Client: The target is a DUF302 domain-containing protein from the Bacteroidota/Chlorobiota group: MKYYINKIVNTDIETATNKITAELQKEGFGIVTQFDVHKALKEKMDLDFRPYRILGACNPPFALKSINAEDKIGTFLPCNVMLQEENGKTEIAIINPVAMMQSVENEEMKAIANEIALKLNSALSKV

My starting design is an 80-residue minibinder: DDEIYFNMLRQAGYSDEDVQDVRDAAAKVKDEGKRKQLLEILAGLKKGVEKDDVIMKLIDFARANPKEQEPIVQMINAIN

Structure prediction before any mutation:
Amino acid sequence: MKYYINKIVNTDIETATNKITAELQKEGFGIVTQFDVHKALKEKMDLDFRPYRILGACNPPFALKSINAEDKIGTFLPCNVMLQEENGKTEIAIINPVAMMQSVENEEMKAIANEIALKLNSALSKV
Amino acid sequence: DDEIYFNMLRQAGYSDEDVQDVRDAAAKVKDEGKRKQLLEILAGLKKGVEKDDVIMKLIDFARANPKEQEPIVQMINAIN
């Protein structure tokens, strides 16, 4: 079982970020964090790296249900979205929450993860 | 025979691991009619249906059949 779902789009990273952000918002996910790894590598190590972005997406009702079901689940939150630009295209990858639940012995949390997975797959399919 | 559908996934370019994940998910769908409908949706991948359209059909099926949600999510994740 892959730890991610993914799609390659024929746009730059900024266009791809705007598109996945909009589709995630339709599914109730807001972007709460953004980390540009290539900018940190340039600043901290003077290294040139491809555009590589990590977004944290949160659906507040599902985050609440998750924390109530499994109080330490916050170590897996928010749902990470990765974007990387290479060869004029952008790859979008989103965490597979079902794969994350392999180490979590909690059937309620697994059911919540399946619902989240439907929403993440729906958002990605529309980009 | 359900193996026809799994062979179609291999012909569409899916790995042995992905095909096995779909086979395992199909085995969890005990209602034969629902299992055949899901496998026919997946056959679209070989028949030229766009992957995003196949995924949305599977999502719609899962929303209409909540008892089958887990195996359908497994199918979706295997092809996406």
């Amino acid at each position: 079982m892959k730890y991610y779902i993914n799609k390659i789009v024929n746009t730059d990273i900024e266009t791809a970020t705007n598109k996945i952000t909009a589709e995630l918002q339709k599914e109730g996910f807001g972007i709460v964090t953004q980390f540009d790894v290539h900018k940190a590598l340039k600043e901290k190590m003077d290294l040139d790296f491809r555009p590589y972005r990590i977004l944290g997406a949160c659906n507040p009702p599902f985050a609440l249900k998750s924390i109530n079901a499994e109080d330490k689940i916050g170590t897996f939150l928010p749902c990470n979205v990765m974007l990387q630009e290479e060869n004029g295209k952008t790859e979008i990858a989103i965490i597979n929450p079902v794969a994350m639940m392999q180490s979590v012995e909690n059937e309620e949390m697994k059911a919540i993860a399946n619902e989240i997975a439907l929403k993440l797959n729906s958002a990605l399919s529309k980009v | 025979d359900d193996e026809i559908y799994f062979n179609m996934l291999r012909q569409a370019g899916y790995s042995d691991e992905d095909v096995q994940d779909v086979r395992d998910a199909a085995a969890k769908v005990k209602d034969e009619g629902k299992r055949k409908q899901l496998l026919e949706i997946l056959a679209g991948l070989k028949k030229g249906v766009e992957k995003d359209d196949v995924i949305m059909k599977l999502i719609d099926f899962a929303r209409a059949n909540p008892k089958e949600q887990e195996p359908i999510v497994q199918m979706i994740n295997a092809i996406n």

How does it sit?

Consultant: The structures and outcomes here are all computed, so experiments might show something different. The binder's fourth and fifth helices lie against a target helix that includes Asn114 through Lys126. Binder Met56, Ile59 and Ile76 cover the stretch from target Asn121 onward, while binder Ala62, Gln69 and Val73 gather around target Leu118.

Binder Asp52 and Arg63 form salt bridges with target Lys7 and Glu27, respectively. Hydrogen bonds link binder Glu17 to target Met1, binder Asn77 to target Asn96 and Asn121, and binder Asn80 to target Asn6 and Asn121.

Client: Is the mutant with D52Q and Q69Y predicted to bind the target more strongly?

Consultant: No, it is predicted to bind far more weakly. Neutral Gln52 still touches target Ser125 but loses the salt bridge to Lys7. Tyr69 stays on target Leu118 and trades Asn114 for Glu115. The lost charge pair is a plausible cause, though either edit could be responsible.

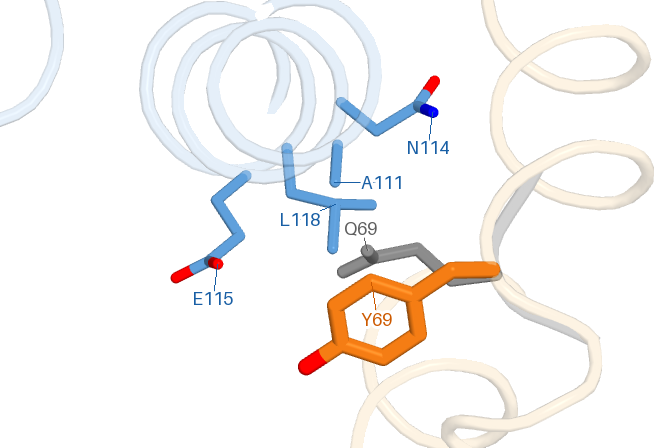
Q69Y near target Asn114, Glu115 and Leu118, with the old side chain gray, the new one orange and target residues blue. Only one of the repeated predictions is pictured each time, with dashes for its possible hydrogen bonds; the text follows the consensus of the predictions, so the two can differ.

Client: What happens to binding if we go with I59F?

Consultant: Predicted binding gets much weaker. Ile59 rests against target Asn121 and Ser122, and the phenylalanine mutant cannot be placed reliably. The ring may be too bulky there, but that is an inference.

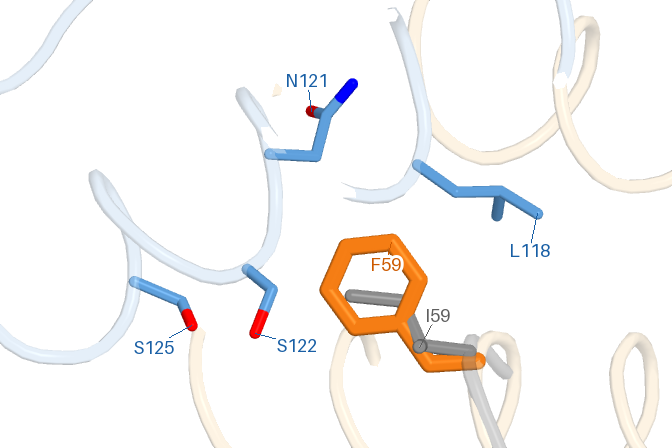
I59F beside target Leu118, Asn121, Ser122 and Ser125.

Client: Is N80Q better, worse or the same as the incumbent, our best design so far?

Consultant: Better, by prediction, so it is carried forward. The longer Gln80 still lies against target Ile5 and hydrogen-bonds to the backbone of Asn6, but gives up the bond to Asn121. Binder Gln69 gains contact with target Glu115, while binder Asn77 loses its hydrogen bonds. These mixed changes don't clearly explain the gain.

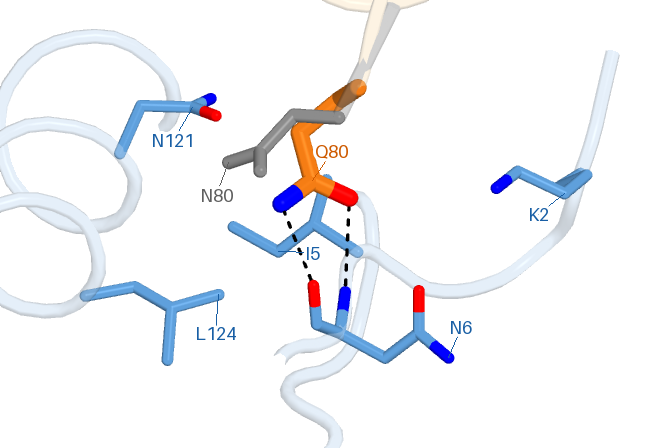
N80Q among target Lys2, Ile5, Asn6 and Asn121.

Client: Tell me what M56Q with Q69M does to affinity.

Consultant: The pair lowers predicted affinity. Met56 lies across target Ser122, Ser125 and Lys126, which polar Gln56 only grazes. Met69 keeps target Asn114 and Glu115 but leaves Leu118, which binder Ile59 now meets. Binder Gln80 also shifts its hydrogen bond from target Asn6 to Asn121. Looser packing at either edited site could be the cost.

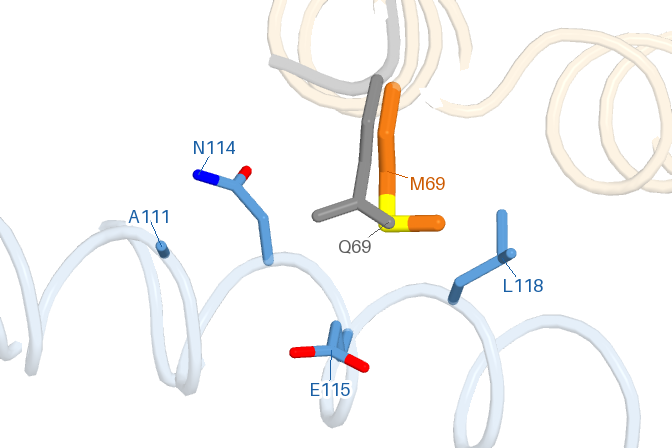
Q69M with target Asn114, Glu115 and Leu118.

Client: Is R63Y expected to increase affinity?

Consultant: No, a large decrease is expected. Tyr63 reaches target Leu118 but cannot replace the arginine's salt bridge with Glu27, and binder Gln69 slips off target Glu115. The charge pair seems worth more than the added nonpolar contact.

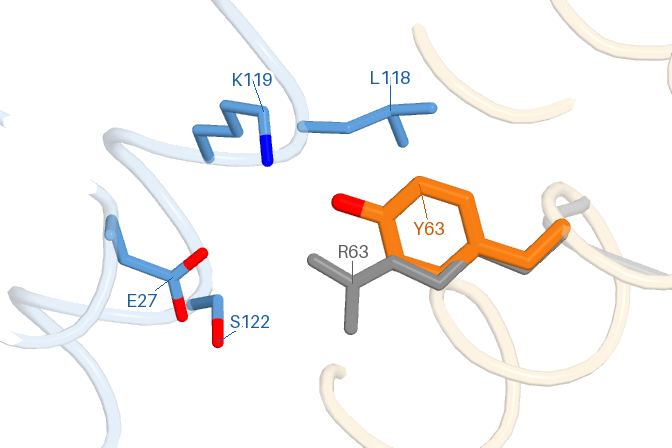
R63Y amid target Glu27, Leu118, Lys119 and Ser122.

Client: Following D52S, how does the binder compare with the incumbent?

Consultant: It is modelled to bind far worse. Short, uncharged Ser52 loses the bridge to target Lys7 and hardly reaches Ser125. Binder Gln80 also loses its bond to target Asn6. As a lone edit, this points more directly to the aspartate's value.

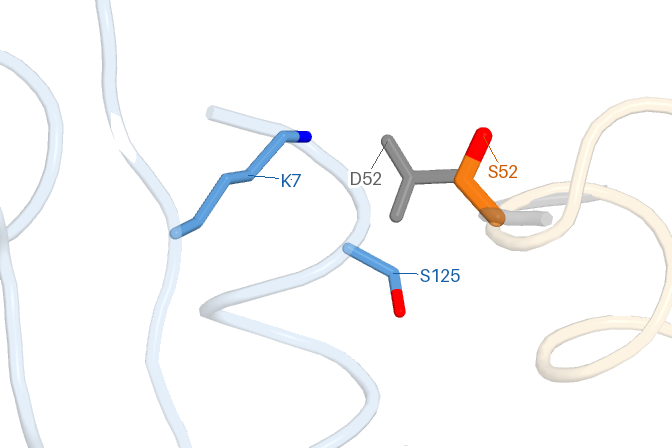
D52S next to target Lys7 and Ser125.

Client: Is the V73I mutant predicted to bind more strongly?

Consultant: No, the prediction is weaker binding. Ile73 keeps valine's contacts with target Asn114 and Leu118 and adds Ala117, but binder Gln69 loses target Glu115. The extra bulk may nudge the neighboring packing out of place.

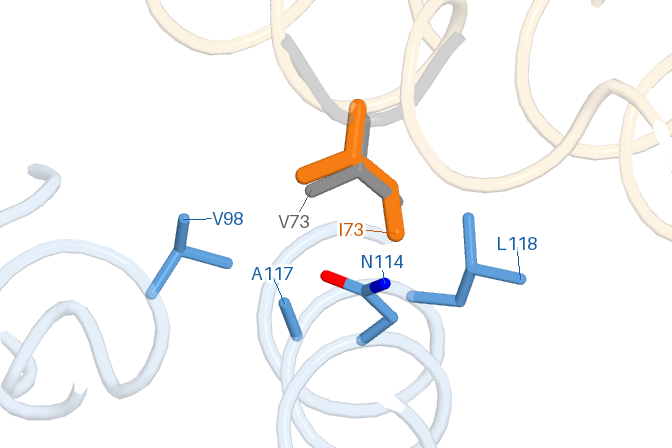
V73I against target Val98, Asn114, Ala117 and Leu118.

Client: What happens if we combine R63G and V73I?

Consultant: Computed binding gets much weaker, and the binder sits differently. The bridge to target Glu27 is gone, and the backbone of binder Gly63 bonds to target Ser125. Ile73 keeps target Leu118 but not Asn114. Glycine removes the charge and may loosen the helix, plausibly adding to the cost of V73I.

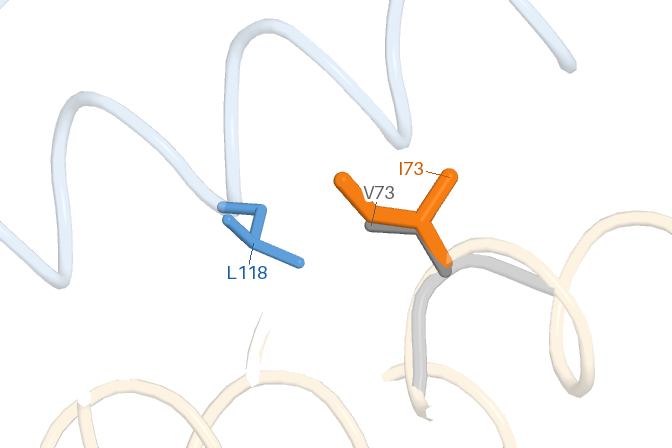
V73I by target Leu118, with the old binder laid onto the new pose.

Client: Is Q69K better, worse or the same as the incumbent?

Consultant: Far worse, as predicted. Gln69 contacts target Asn114, Glu115 and Leu118. A lysine might seem a natural partner for that glutamate, but no dependable bound arrangement emerges, so the contacts cannot explain the drop.

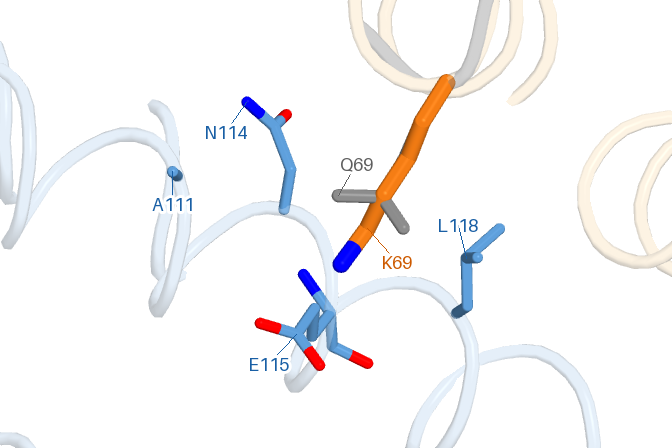
Q69K laid onto the earlier design's pose, near target Asn114, Glu115 and Leu118.

Client: Tell me what I59V does to affinity.

Consultant: It leaves predicted affinity about unchanged. Where isoleucine presses on target Asn121 and Ser122, the smaller valine just brushes Leu118 and Ser122. The site apparently tolerates trimming better than enlargement. The incumbent keeps Ile59.

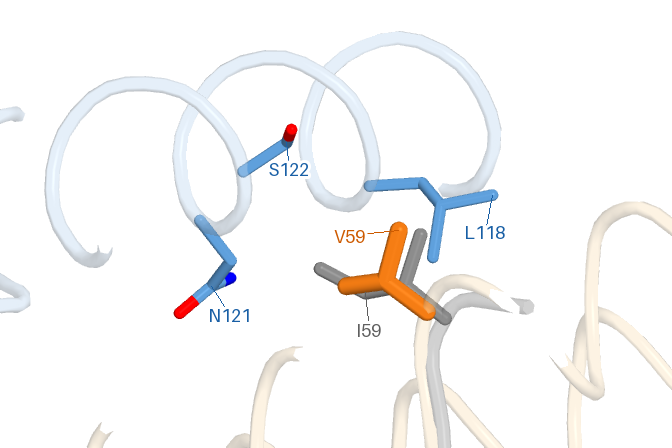
I59V alongside target Leu118, Asn121 and Ser122.

Client: Is I59V together with Q69L expected to increase affinity?

Consultant: Yes, an increase is expected, and both edits join N80Q in the incumbent. Val59 now settles against target Leu118 and Ser122. Leu69 retains glutamine's contacts with target Asn114, Glu115 and Leu118, probably giving that leucine a better hydrophobic partner. Since I59V alone is neutral, Q69L appears to make the difference, though it may depend on the valine.

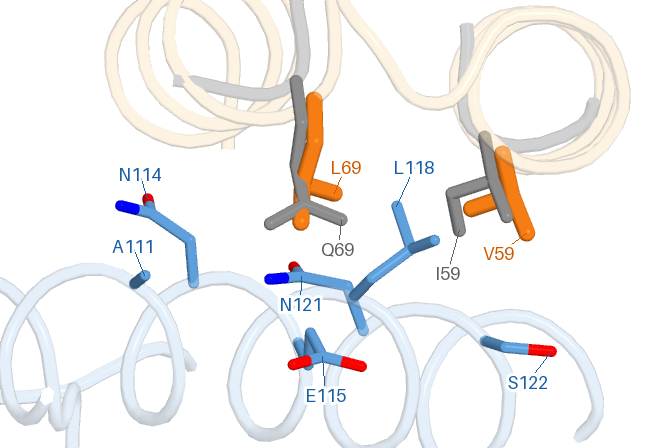
Q69L and I59V along target Asn114, Glu115, Leu118 and Ser122.

Client: Following M56A and V73S, how does the binder compare?

Consultant: It is predicted to bind far worse than the incumbent. Ala56 abandons target Ser122 and Lys126 and scarcely meets Ser125. Ser73 gains a hydrogen bond to target Asn114 but loses Leu118. Both edits strip away nonpolar packing, and their effects cannot be separated.

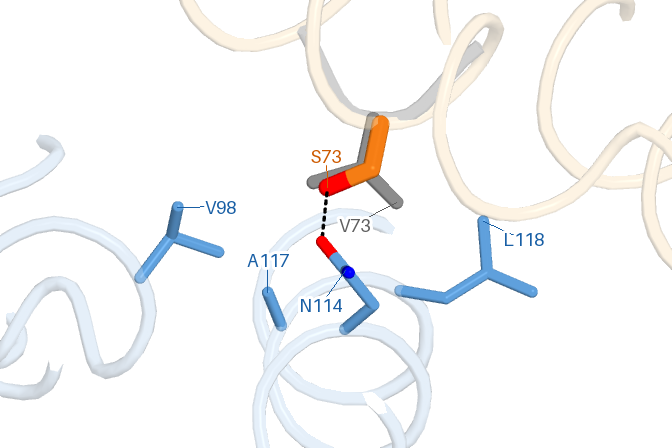
V73S near target Asn114, Ala117 and Leu118.

Client: Is the E70Q mutant predicted to bind more strongly?

Consultant: No, it appears comparable, and Glu70 stays. Glutamate and glutamine both lean on target Asn114, suggesting that the charge contributes little here.

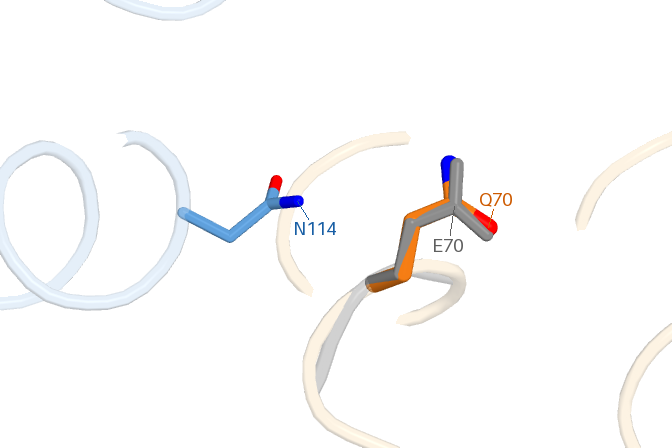
E70Q beside target Asn114.

Client: What happens to binding with D52G?

Consultant: Predicted binding gets weaker. Glycine gives up the bridge to target Lys7 and most of the contact with Ser125. Binder Ile55 now meets that serine, but apparently cannot make up for the missing charge.

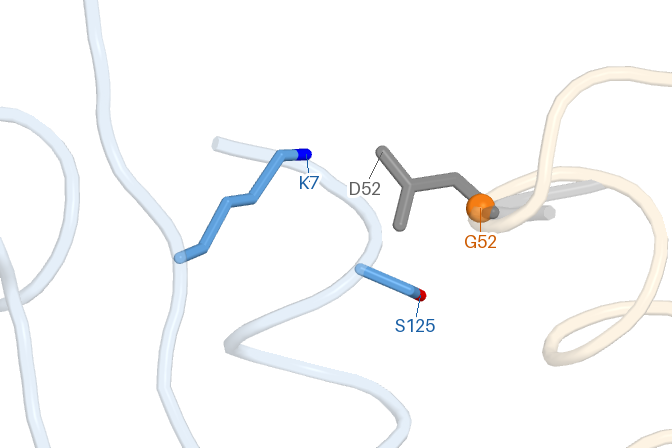
D52G with target Lys7 and Ser125.

Client: Is D52E plus E70F better, worse or the same as the incumbent?

Consultant: Worse, in the predictions. Glu52 keeps the negative charge and touches target Lys7 and Ser125, yet forms no salt bridge. Phe70 keeps target Asn114 and adds Ala111. The bridge may need aspartate's shorter reach, although the phenylalanine could also contribute to the loss.

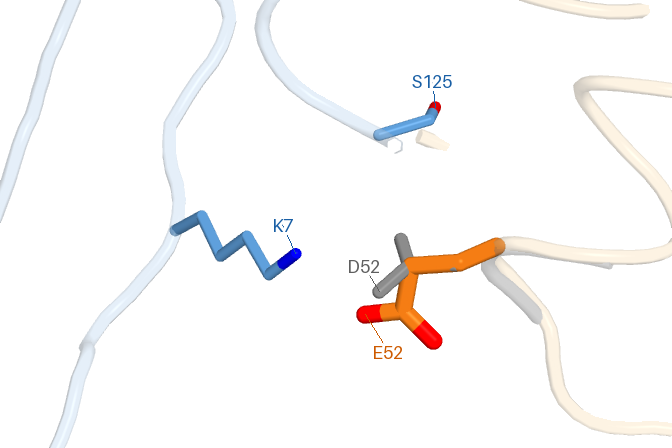
D52E facing target Lys7 and Ser125.

Client: Tell me what E70S does to affinity.

Consultant: Modelled affinity is roughly unchanged, so the incumbent stands. Serine retains only a trace of the glutamate's contact with target Asn114, which suggests that this contact is dispensable.

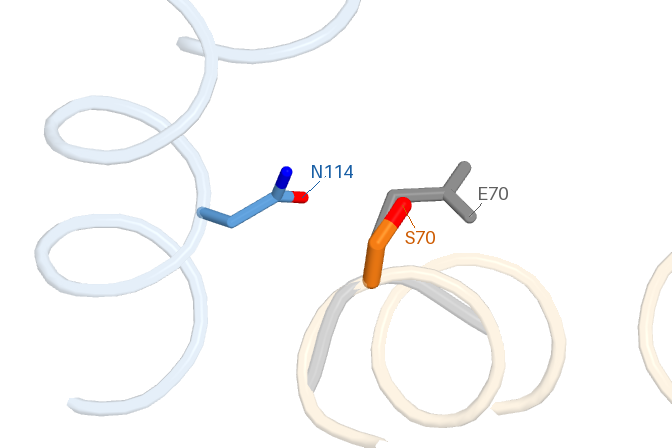
E70S next to target Asn114.

Client: Is Q80D expected to increase affinity?

Consultant: No, a decrease is expected. Asp80 stays on target Ile5 and gains a salt bridge with Lys2, but loses the hydrogen bond to the Asn6 backbone. Glutamine's amide can donate a hydrogen bond where a carboxylate cannot, which may matter more than a charge pair with a loop residue.

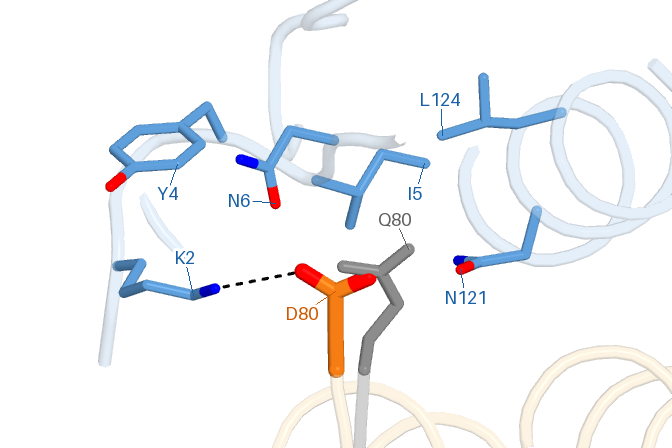
Q80D among target Lys2, Ile5 and Asn6.

Client: Following M56L, how does the binder compare with the incumbent?

Consultant: It is predicted to bind better, and the edit is kept. Leucine covers target Ser122, Ser125 and Lys126 just as methionine does, so the contacts alone don't explain the gain. Perhaps the less flexible leucine gives up less freedom on binding.

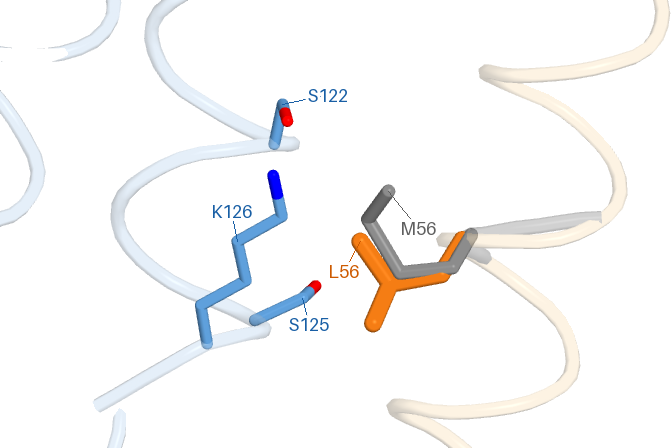
M56L against target Ser122, Ser125 and Lys126.

Client: Which design comes out best overall?

Consultant: The one carrying M56L, I59V, Q69L and N80Q, which has a confidently modelled interface and is predicted to bind far better than the start: DDEIYFNMLRQAGYSDEDVQDVRDAAAKVKDEGKRKQLLEILAGLKKGVEKDDVILKLVDFARANPKELEPIVQMINAIQ

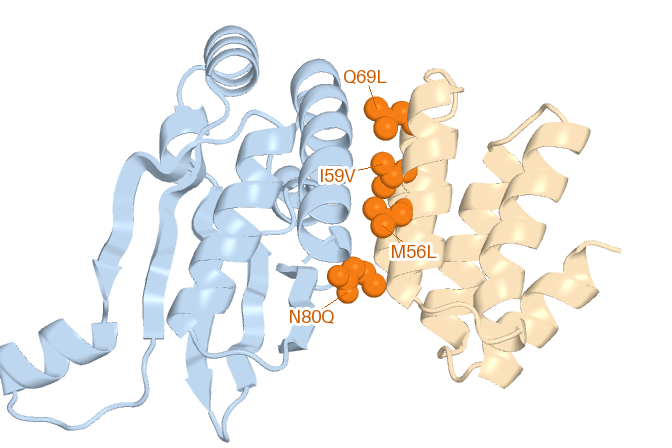
The whole final complex, with the target pale blue, the binder pale orange and the side chains that differ from the start as orange spheres.

Client: So what does this target want from a binder?

Consultant: The predictions favor compact aliphatic side chains along the target helix. Binder Val59, Ala62, Leu69 and Val73 surround target Leu118, binder Leu56 covers target Ser122, Ser125 and Lys126, and binder Ile76 meets target Asn121, though Ala62 and Ile76 are untested. They also favor binder Asp52 paired with target Lys7, binder Arg63 paired with target Glu27 despite the target's nearby Lys119 and Lys126, and binder Gln80 bonded to the backbone of target Asn6. Binder position 70 accepts glutamate, glutamine or serine.

On the binder, they argue against giving up either salt bridge, adding bulk at 59 or 73, and placing lysine at 69 or aspartate at 80. Small or polar residues at 56 and 73 also look unfavorable, though that evidence comes only from paired edits.